A binder for this site on a bacterial short-chain dehydrogenase/reductase (SDR) has a mixed chemical problem to solve. Greasy side chains that are best covered lie among arginines, hydroxyls and loop backbone, all of which need polar partners if they are taken out of water.

The target sequence: MATYLITGTNRGIGYEYCRQLKERGDTVIAVCRTASEELKQLGVRVEEGIDITSDASVADLCDRLGDSAIDVLINNAGIVKRVTLEDLNFDSIREQFEVNTLGALRVTHALLPNLKAGSKIALMTSRMGSIADNTSGSSYGYRMSKVALSMAGKSLSLDLKPREIAVAILHPGLVQTRMTNFTSGGITPEESVQGLLKRIDELTLENTGTFWHANGEVLPW

The starting design, a helical minibinder of 88 residues: SKAEKVLKLIEELIELAEKEEDKEEIKKIIEKILDVIEDNKELIVKHMEKSEGLKKRLFEVVDKKLGGYKDKLEFAVEFLNNIEDEYQ

Every structure and outcome here is computed, and none has been checked by experiment. Each candidate makes one mutation in the running best and is compared with it.

## Candidate 1: position 81

The first mutation is N to T at position 81, in the binder's fourth helix. The asparagine hydrogen-bonds to the target's V175 backbone and to T177, which it also rests against. Is threonine expected to enhance or reduce affinity?

Result: It is expected to reduce it greatly. No reliable bound arrangement emerges. Threonine is polar too, but it is shorter and branches near the backbone, so it may be unable to reach both partners.

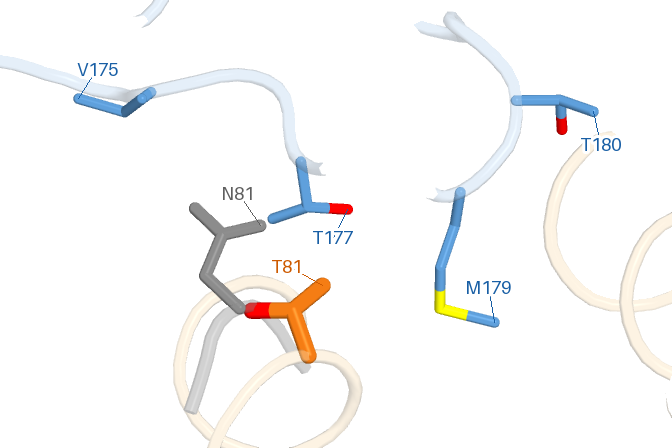
N to T at position 81 near target V175, T177, M179 and T180, with the old side chain gray, the new one orange and target residues blue. Here and below, any dashes link polar atoms that lie close in one sampled model; the description keeps to bonds found in a majority of the models.

## Candidate 2: position 81

N to H at position 81 replaces the same link to target V175 and T177 with a ring that can both donate and accept hydrogen bonds. Is predicted binding preserved?

Result: No, it falls steeply. Again the binder cannot be placed with confidence. Together, the two variants suggest that polarity is not enough here, and that the size and geometry of asparagine's amide matter.

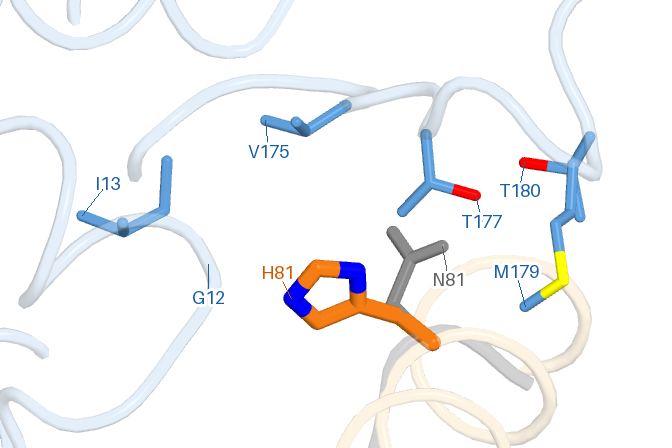
N to H at position 81, with target G12, I13, V175 and T177.

## Candidate 3: position 69

Y to E at position 69 changes the loop before the binder's fourth helix, where tyrosine lies against target T135 and S136. Would this likely compromise the binder's hold?

Result: Unlikely; the hold is predicted to tighten, and this becomes the running best. Glutamate keeps only the S136 contact, so the contacts do not explain the gain. A charged side chain may simply suit this polar spot better than an aromatic ring.

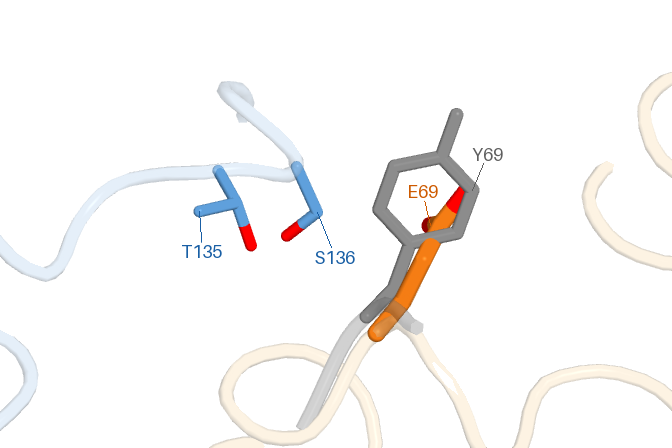
Y to E at position 69, beside target T135 and S136.

## Candidate 4: position 84

Next is E to D at position 84, in the fourth helix. In the running best, now carrying E69, the glutamate at 84 hydrogen-bonds to target T177 and the M179 backbone, and leans on R178 and M179. Does the variant gain or lose predicted affinity?

Result: It loses affinity in the prediction. Aspartate forms a salt bridge with target R11 instead, while binder D85 loses its packing against that arginine and other contacts shift. Being one carbon shorter probably puts the old partners out of reach.

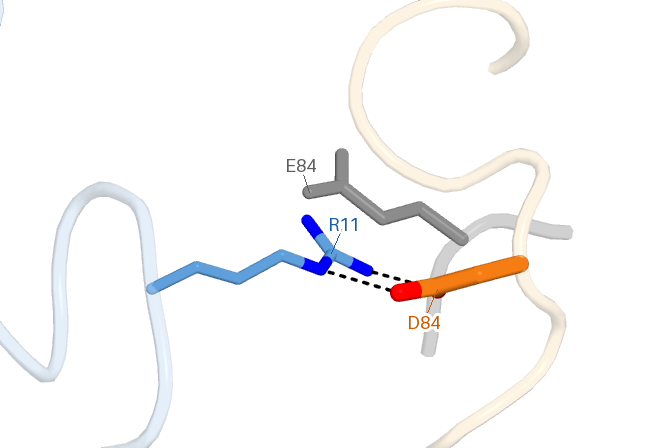
E to D at position 84 near target R11, with the old binder overlaid on the new pose.

## Candidate 5: position 48

M to A at position 48 trims a third-helix side chain that rests on target R178 and M179. Should we expect this to enhance or reduce affinity?

Result: Affinity is expected to drop. Alanine makes no consistent contact with the target, presumably because a lone methyl cannot span the gap that methionine fills.

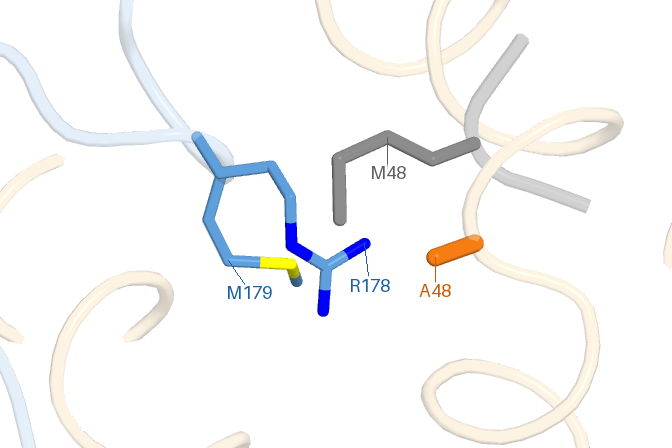
M to A at position 48, with target R178 and M179.

## Candidate 6: position 77

V to A at position 77 removes two methyl groups from the fourth helix, where valine sits against target L174, T180 and T183. Is binding preserved in the model?

Result: No, modelled binding is reduced. Alanine only grazes target L174 and V175. New polar contacts appear elsewhere, including one from binder E74 to target H171, but they apparently do not make up for the lost packing.

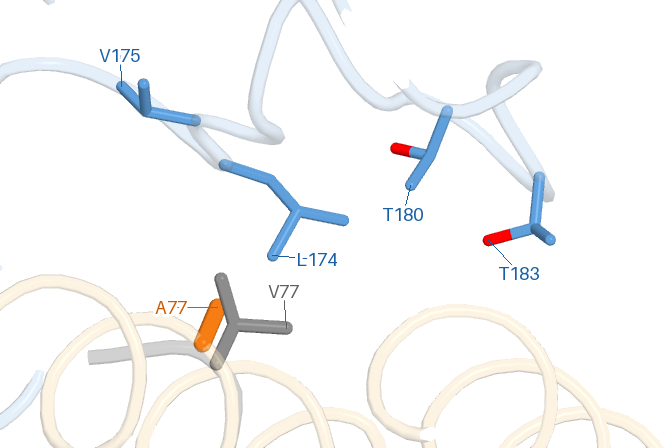
V to A at position 77, among target L174, V175, T180 and T183.

## Candidate 7: position 73

L to Y at position 73 lies one helical turn earlier, where leucine also touches target L174. Is tyrosine likely to compromise the hold?

Result: Yes, the predicted hold is far weaker. There is no trustworthy pose to inspect, but a long, rigid ring with a polar tip may not fit where leucine makes a compact nonpolar contact.

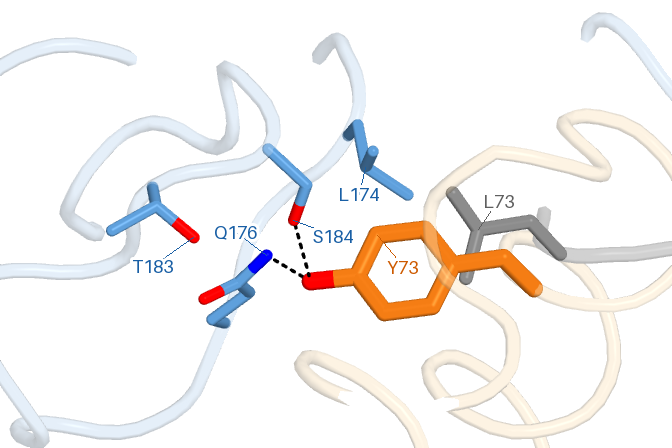
L to Y at position 73, with target L174, Q176, T183 and S184.

## Candidate 8: position 77

V to L at position 77 adds a carbon to the side chain that meets target L174, T180 and T183. Does predicted affinity rise or fall against the running best?

Result: It falls a long way. Leucine keeps L174 but loses both threonines. Since alanine also does worse, this space seems to suit valine's compact, branched shape, with extra length costing more than missing bulk.

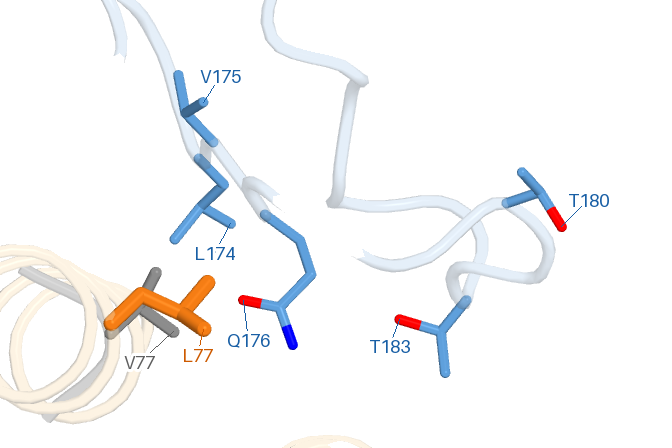
V to L at position 77, near target L174, Q176, T180 and T183.

## Candidate 9: position 38

E to Y at position 38 alters the binder's second helix, where glutamate lies along target R82 and forms a salt bridge with it. Is the mutation expected to enhance or reduce affinity?

Result: A large reduction is expected. Tyrosine settles against target K81 instead, and binder F79 also loses touch with R82. The likely cause is that a neutral ring cannot replace the charge pairing with this arginine.

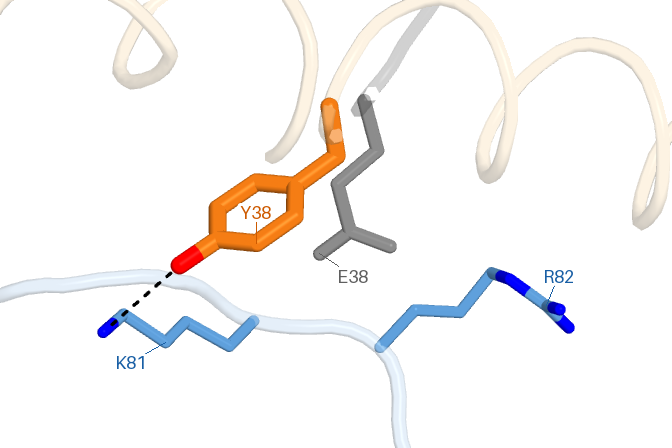
E to Y at position 38, beside target K81 and R82.

## Candidate 10: position 75

F to W at position 75 enlarges a fourth-helix ring nestled among target V80, R82, M128, S139 and Y142. Does the variant preserve predicted binding?

Result: No, it is much reduced. Tryptophan touches the same residues, but binder L34 loses its packing on target R82, binder E38 trades its salt bridge there for a backbone hydrogen bond, and binder D71 loses a hydrogen bond to target T135. The bigger ring may be nudging the surrounding interface out of place.

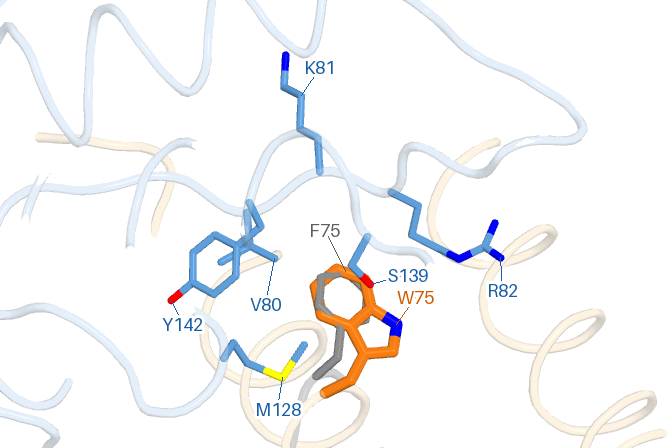
F to W at position 75, among target V80, R82, M128, S139 and Y142.

## Candidate 11: position 59

F to N at position 59 puts a small amide in the third helix, where phenylalanine contacts target T180 and T183. Would that likely loosen the binder's grip?

Result: Yes, the grip is predicted to weaken severely. No dependable complex is found. Removing so much nonpolar surface could disturb either the interface or the packing of the binder's own helices.

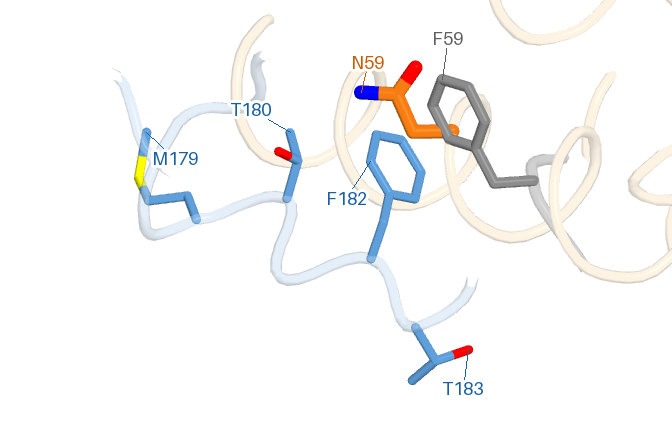
F to N at position 59, with target M179, T180, F182 and T183.

## Candidate 12: position 59

F to L at position 59 exchanges that same ring, lying against target T180 and T183, for a smaller aliphatic group. Is affinity gained or lost?

Result: The variant gains predicted affinity and becomes the running best. Leucine only brushes T183, but elsewhere binder D35 packs against target R82, binder E38 hydrogen-bonds to that arginine's backbone, and binder E69 hydrogen-bonds to target S136. Set beside asparagine, this suggests that the position needs nonpolar character but no ring, and that less bulk may let the binder settle better.

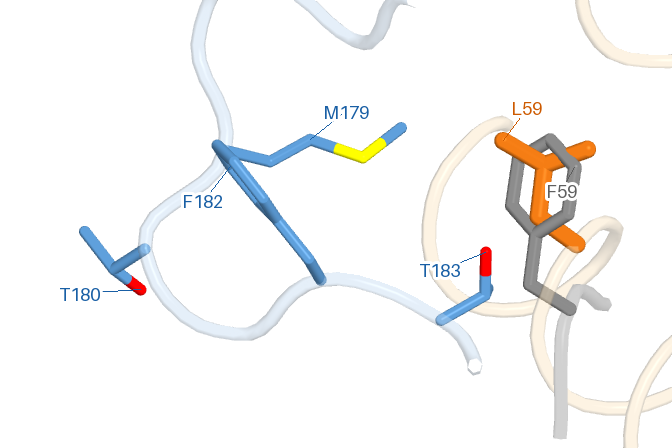
F to L at position 59, with target M179, T180, F182 and T183.

## Candidate 13: position 79

With E69 and L59 in place, F to V at position 79 shrinks a fourth-helix residue that covers target V80. Is the expected effect on affinity enhancing or reducing?

Result: It is expected to be strongly reducing. The binder has no convincing placement. Valine is probably too short to stand in for the ring, and it is also less comfortable in a helix.

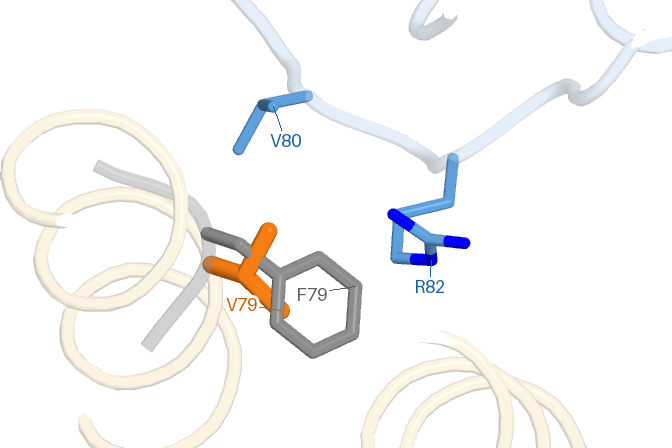
F to V at position 79, near target V80 and R82.

## Candidate 14: position 82

N to Y at position 82 changes a fourth-helix asparagine that touches target I79 and V80 and hydrogen-bonds to the V80 backbone. Is predicted binding preserved?

Result: It is preserved and improved, making this the running best. Tyrosine gives up the hydrogen bond but still lies on I79 and V80, and binder Q88 gains packing and a hydrogen bond with target R11. A broad ring plausibly covers the two greasy residues better than an amide does.

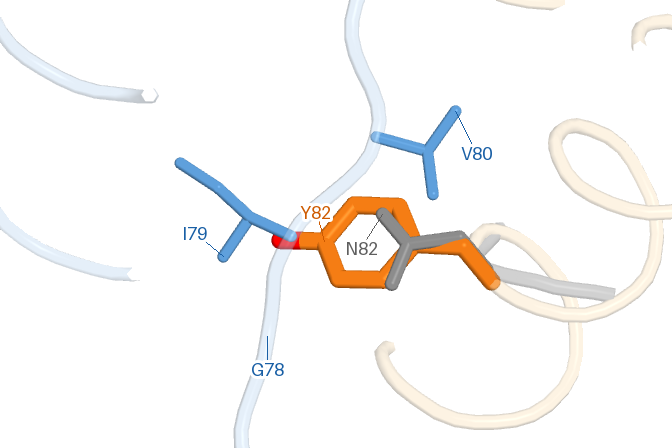
N to Y at position 82, beside target G78, I79 and V80.

## Candidate 15: position 12

E to D at position 12 shortens a first-helix side chain that has no lasting contact with the target. Would this likely compromise the hold?

Result: Unlikely; the predicted hold stays about the same, and the mutation is not kept. Aspartate does not engage the target either, and retaining the charge away from the interface probably changes little.

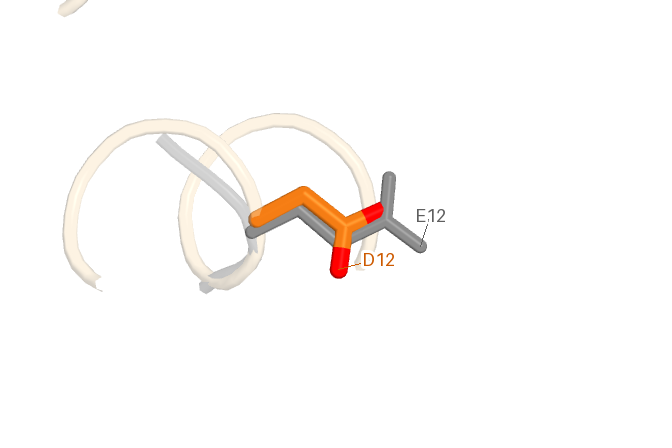
E to D at position 12, with no target residue near enough to draw.

## What this target wants

The overall best is candidate 14, which carries Y to E at position 69, F to L at position 59 and N to Y at position 82. It is predicted to bind far better than the starting design, with a confidently modelled interface.

Its sequence: SKAEKVLKLIEELIELAEKEEDKEEIKKIIEKILDVIEDNKELIVKHMEKSEGLKKRLLEVVDKKLGGEKDKLEFAVEFLNYIEDEYQ

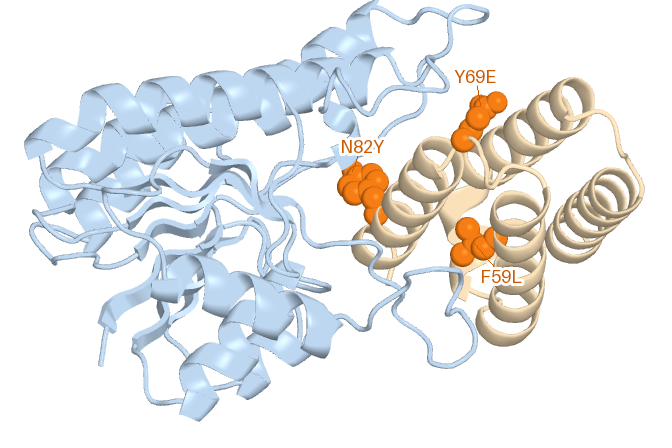
The final complex, with the target pale blue, the binder pale orange and the side chains that differ from the start as orange spheres.

The predictions favor an interface carried by the binder's fourth helix, with closely fitted nonpolar side chains. Binder L73 and V77 meet target L174, while the rings of binder F75, F79 and Y82 gather around target V80. Among them sit polar anchors: binder N81 bonds to the target's V175 backbone, binder D71 to target T135, S136 and R143, and binder E78 to target S126 and Y142. Positions 71 and 78 are never mutated, so their importance is inferred from contacts alone.

Around that helix, the predictions favor an acid at binder position 38 facing target R82, methionine's reach at 48, leucine at 59 and glutamate at 69. The last two make no steady target contact in the final model, so their benefit may be indirect.

The changes to avoid in the binder are enlarging 73, 75 or 77, trimming 48, 77, 79 or 84, replacing the amide at 81, removing the charge at 38 and making 59 polar. Even swaps that look conservative can cost much predicted affinity here, so match the shape of each side chain as carefully as its chemistry.